The target is a rubredoxin-type Fe(Cys)4 protein from Nostocales, or possibly one domain of it. Its binding site combines a helical patch of hydrophobic and polar side chains with neighboring strands and loops, the loops bearing several acidic residues.

Target sequence: MVSLICKGRLDFLSGEQRAELSRHFQKPSKTAMPHQLAVRLGLEYFEALAVIAVLEAEGLCENQLLIYHNCEPDVPAGAIPYGQGFPNLPWVCPFCDKSVEDYNELSFDIMAKSMHSIEFL

The binder is an antibody Fv with this starting sequence: VH: QVQLVQSGAEVKKPGASVKVSCKASGYSLFKDFIHWVRQAPGQGLEWMGYIDLDDGDTKYNEKFKGKATMTSDTSASTAYMELSSLRSDDTAVYYCARPDEDNLRTLYYWGQGTTVTVSS VL: DIVMTQSPSTLSASVGDRVTITCKASQSVRDFLAWYQQKPGKAPKLLISDATTLQSGVPSRFSGSGSGTEFTLTISSLQPDDFATYFCQQVKRTPWTFGQGTKLEIK

Binder residues are marked VH or VL, and unmarked residues belong to the target. Numbering is sequential along each chain, not by an antibody scheme. All structures and outcomes here are computed predictions, untested by experiment. Each variant is compared with its parent, the best design up to that point.

Problem: What happens when VH L29N puts a polar amide in place of a leucine in CDR-H1?

Solution: The variant ranks far worse. In the parent, VH L29 nestles among target H24, A32, Q36, L37 and R40, and forms a backbone-to-backbone hydrogen bond with M33. The variant cannot be placed reliably, so its contacts are unknown. Asparagine is close to leucine in size, but its amide is probably costly to bury here.

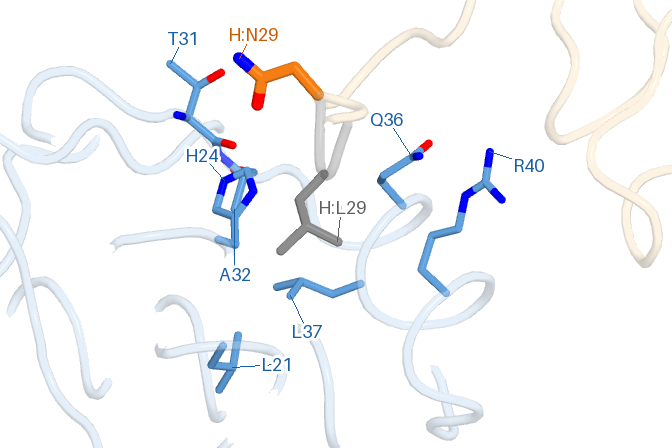
VH L29N is overlaid on the parent's pose, with the old side chain gray, the new one orange, and target residues including H24, A32, L37 and R40 blue. Each close-up shows one of several predicted models, with close polar atoms joined by dashes; the discussion ignores those that don't recur across predictions.

Problem: How does the charge reversal VH D57R in CDR-H2 fare?

Solution: The modelled interface improves. The aspartate sits close to target D74, pairing two negative charges, whereas arginine forms a salt bridge with it. VH Y50 also gains a hydrogen bond to D74. Turning repulsion into attraction is the likely benefit, and this variant becomes the parent.

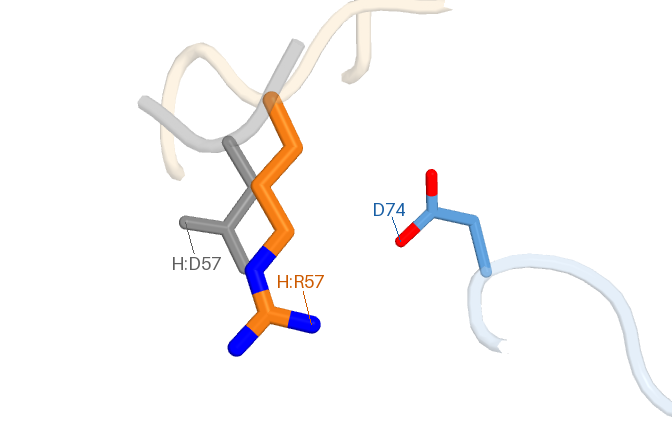
VH D57R is shown beside target D74.

Problem: What follows when VH Y50F removes a hydroxyl from CDR-H2?

Solution: The mutation is predicted to weaken binding greatly. VH Y50 rests against target D74 and hydrogen-bonds to both E72 and D74. Phenylalanine keeps the ring but offers the carboxylates no donor, and no dependable pose emerges. This acidic loop appears to favor a polar tip on the ring.

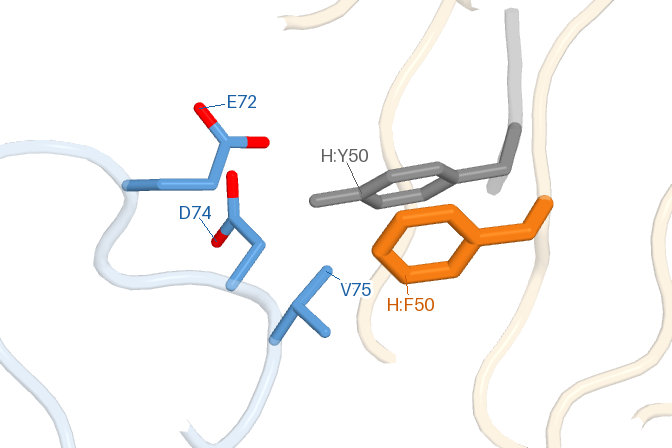
VH Y50F is shown with target E72, D74 and V75.

Problem: What is the effect of VL W96Y, an exchange of aromatic residues in CDR-L3?

Solution: This variant ranks better and becomes the parent. Tryptophan has no consistent contact with the target, while tyrosine just grazes E72 and V75. Elsewhere, VH L29 loses its packing against Q36. A smaller ring with a hydroxyl may suit the edge of the acidic loop, though such faint contacts explain little of the gain.

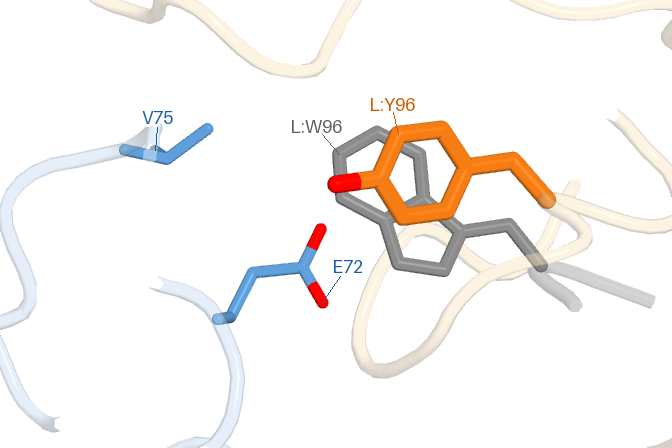
VL W96Y appears with target E72 and V75.

Problem: How does CDR-H1 respond to the smaller side chain of VH F30V?

Solution: The ranking is about the same, and the parent is kept. Phenylalanine lies against target T31, M33 and M111, and valine reaches all three plus A32. Meanwhile, VH K31 loses its packing with M33, VH F33 its packing with V75, and VH Y50 its hydrogen bond to E72. An aromatic ring seems optional at this position.

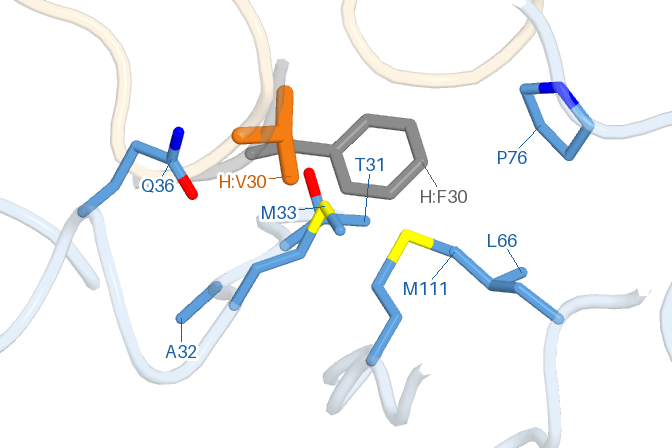
VH F30V is shown among target residues including T31, A32, M33 and M111.

Problem: What does VH E101I do, trading an acid in CDR-H3 for a hydrophobic residue?

Solution: It is computed to be highly unfavorable. The glutamate lies along target K30, forms a salt bridge with it, and hydrogen-bonds to the side chain and backbone of T31. Isoleucine's side chain can make none of these polar bonds, which plausibly explains why the variant has no convincing placement.

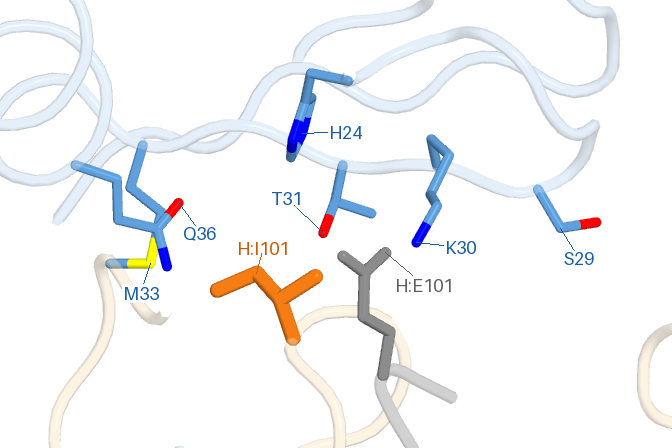
VH E101I is drawn with target residues including S29, K30 and T31.

Problem: What if VH F30P puts a proline into CDR-H1?

Solution: The modelled interface deteriorates sharply. The parent's packing against target T31, M33 and M111 gives way to an uncertain pose. Since valine is tolerated here, loss of the aromatic ring is an unlikely cause. More probably proline, which restricts the backbone and lacks an amide hydrogen, distorts the loop next to VH L29.

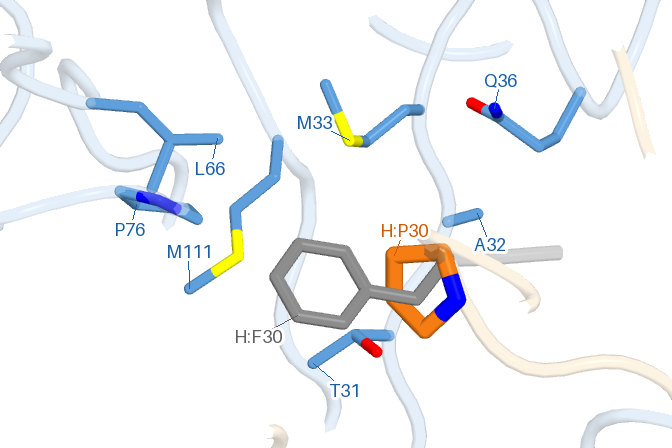
VH F30P is overlaid on the parent's pose near target T31, M33, L66 and M111.

Problem: How does VH Y50K fare, with a positive charge facing the acidic loop?

Solution: It ranks worse. Lysine forms a salt bridge with target E72, but gives up tyrosine's packing and hydrogen bond with D74. VH S77 also loses its hydrogen bond to R40. Together with the phenylalanine variant, this suggests that a polar end helps and works best when carried on a ring.

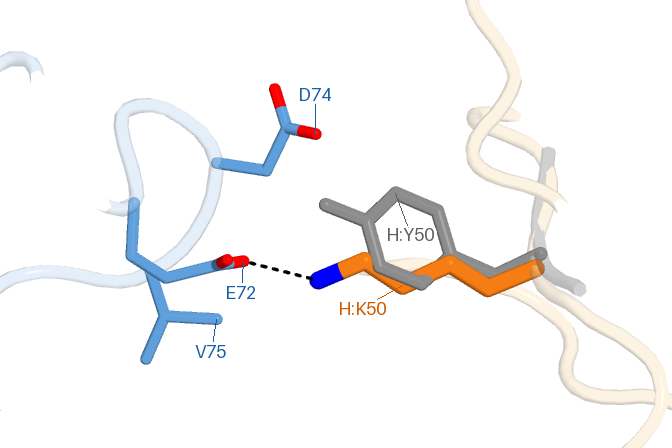
VH Y50K appears beside target E72, D74 and V75.

Problem: What comes of adding a negative charge to CDR-H1 with VH S28D?

Solution: Binding is predicted to weaken substantially. Serine only brushes target Q36 and R40, whereas aspartate makes a salt bridge with K30. These contacts do not account for the drop, and they show that a new salt bridge is no guarantee of a better design.

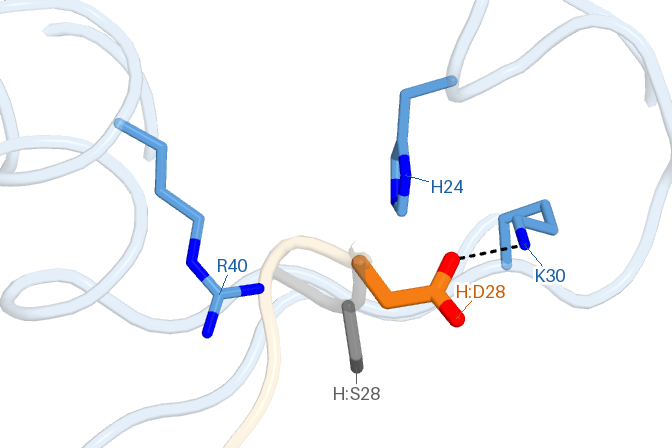
VH S28D is shown with target H24, K30 and R40.

Problem: What is the result of VH K31P, also in CDR-H1?

Solution: The mutation is computed to be unfavorable. Lysine leans on target M33 and Y68, and proline on M33 and Q36. VH Y27 gains a hydrogen bond to the E20 backbone, but target R40 loses both its salt bridge with VH D32 and its hydrogen bond with VH S77. VH F33 also comes away from V75. The scattered changes suggest that proline shifts the loop.

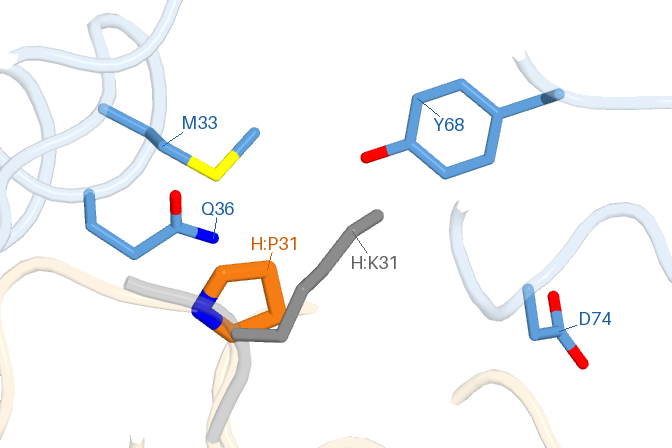
VH K31P is drawn with target M33, Q36, Y68 and D74.

Problem: How does the helical patch receive the larger side chain of VH L29F?

Solution: Predicted binding is essentially unchanged, so the parent stays. Phenylalanine keeps leucine's contacts, including the backbone bond to target M33, and adds L21, Q36 and L41. The hydrogen bond from VH S77 to R40 is lost. The pocket apparently has room for a ring, but filling it brings no net advantage.

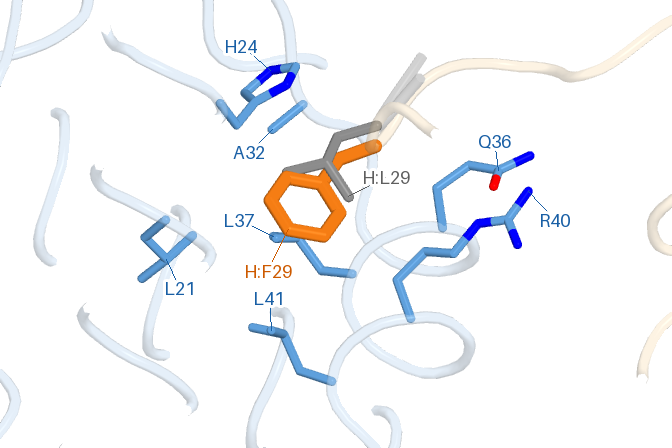
VH L29F is shown among target residues including L21, H24, L37, R40 and L41.

Problem: What happens when VH D32H swaps a carboxylate in CDR-H1 for an imidazole?

Solution: The modelled interface deteriorates. The salt bridge to target R40 becomes a hydrogen bond, and VH Y27 loses its hydrogen bond to E20. Histidine is mostly uncharged at neutral pH, so it is probably a poorer partner for arginine than aspartate is.

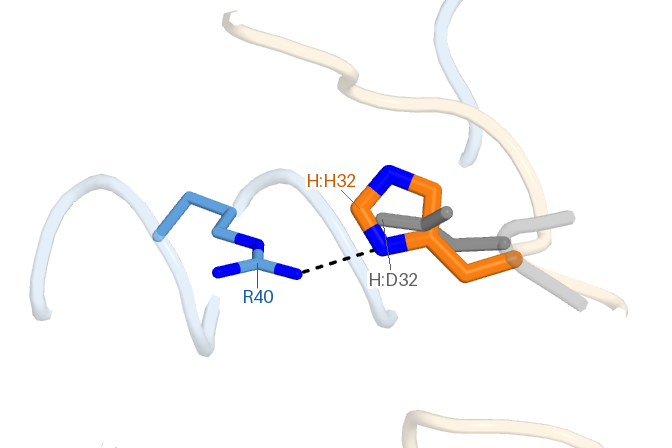
VH D32H appears next to target R40.

Problem: How does VH L29I compare with the parent, given that the two residues are isomers?

Solution: It ranks far worse. Leucine fits against target H24, A32, L37 and R40, but with isoleucine no trustworthy pose is found. As phenylalanine is accepted here and asparagine is not, both hydrophobicity and shape seem to matter. Isoleucine branches right beside the backbone, which may spoil the fit or the backbone bond to M33.

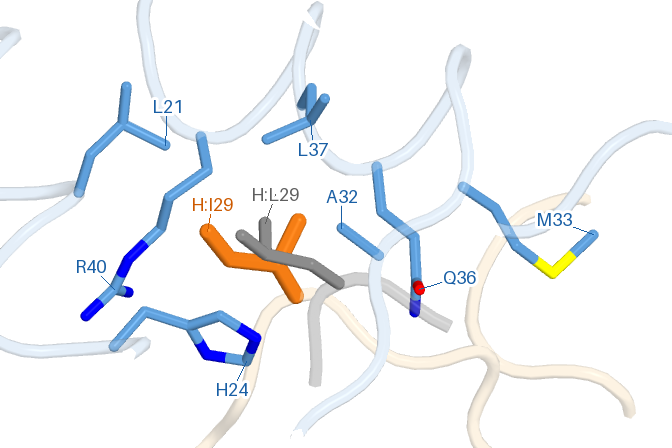
VH L29I is drawn with target residues including H24, A32, M33, L37 and R40.

Problem: What is the effect of neutralizing a CDR-H2 acid with VH D55N?

Solution: The mutation is predicted to strengthen binding and is carried into the parent. Aspartate makes only glancing contact with target H35, and asparagine has no lasting contact at all. Elsewhere, VH L29 regains Q36, and VH K31 trades packing with Y68 for a hydrogen bond to the D74 backbone. VH Y50 gives up its D74 contacts and settles against V75. The benefit therefore looks indirect, and its source is unclear.

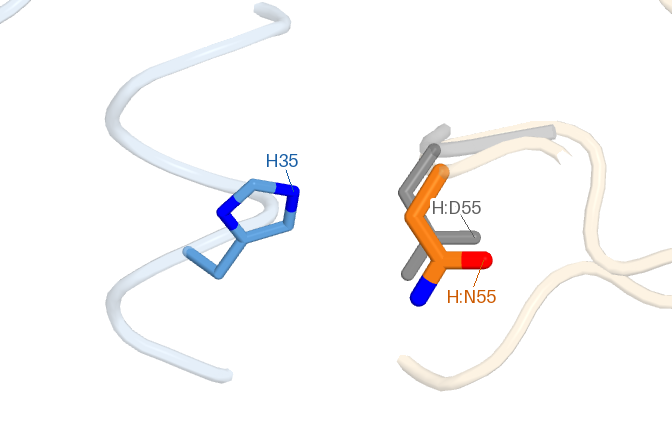
VH D55N is shown with target H35.

Problem: What does a positive charge in CDR-L3 do, as in VL Y96R?

Solution: The change is computed to be roughly neutral, and the parent is retained. In this parent VL Y96 hydrogen-bonds to target E72, and arginine replaces that bond with a salt bridge. VL R93 gains hydrogen bonds to the backbones of F95 and C96. However, VH D52 comes near the like-charged D74, VH L29 loses Q36, and VH R105 loses V75. The gains and losses may simply cancel.

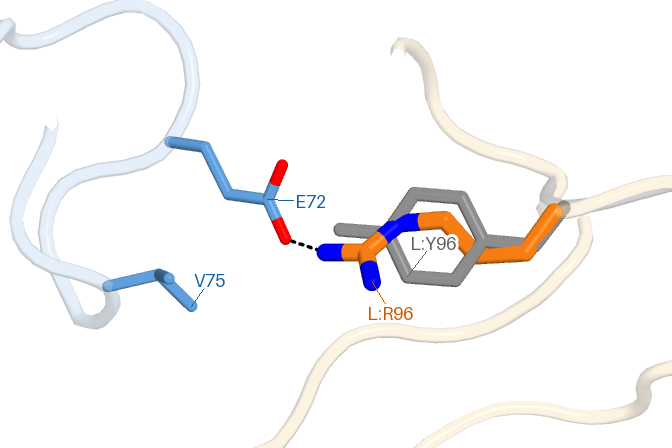
VL Y96R appears with target E72 and V75.

The best design overall carries VH D55N/D57R and VL W96Y. It ranks far better than the start, and its interface is predicted with confidence.

Final sequence: VH: QVQLVQSGAEVKKPGASVKVSCKASGYSLFKDFIHWVRQAPGQGLEWMGYIDLDNGRTKYNEKFKGKATMTSDTSASTAYMELSSLRSDDTAVYYCARPDEDNLRTLYYWGQGTTVTVSS VL: DIVMTQSPSTLSASVGDRVTITCKASQSVRDFLAWYQQKPGKAPKLLISDATTLQSGVPSRFSGSGSGTEFTLTISSLQPDDFATYFCQQVKRTPYTFGQGTKLEIK

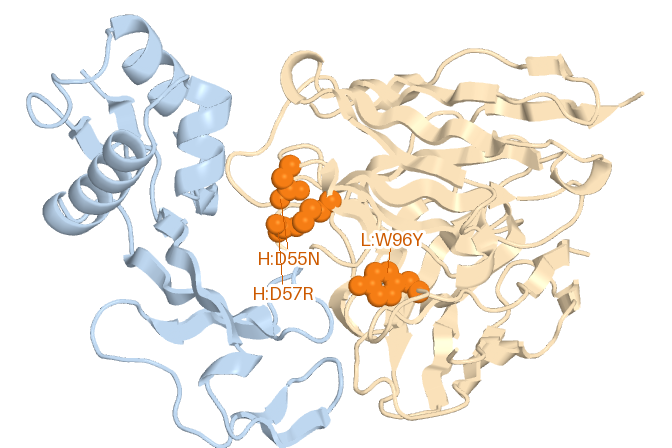
The final complex is shown with the target pale blue, the binder pale orange, and the side chains of VH D55N/D57R and VL W96Y as orange spheres.

At the helical patch and adjacent strands, the predictions favor hydrophobic packing bordered by polar bonds. VH position 29 takes leucine or phenylalanine against target H24, A32 and L37, and VH position 30 takes phenylalanine or valine against M33 and M111. Acidic side chains are preferred at VH D32, which pairs with target R40, and at VH E101, which hydrogen-bonds to T31.

At the loop holding target E72 and D74, they favor well-placed donors and positive charge: arginine at VH position 57, tyrosine at VH position 50, and tyrosine or arginine at VL position 96. Asparagine is preferred to aspartate at VH position 55. In the final model, VH D54 also pairs with R40, VL F32 covers P94 and F95, and VL R30 and VL K92 pair with D97, although no variant tests these positions.

The predictions argue against asparagine or isoleucine at VH position 29, proline at VH positions 30 and 31, and aspartate at VH positions 28 and 57. They also disfavor giving up the hydroxyl-bearing ring of VH Y50 or the carboxylates of VH D32 and VH E101.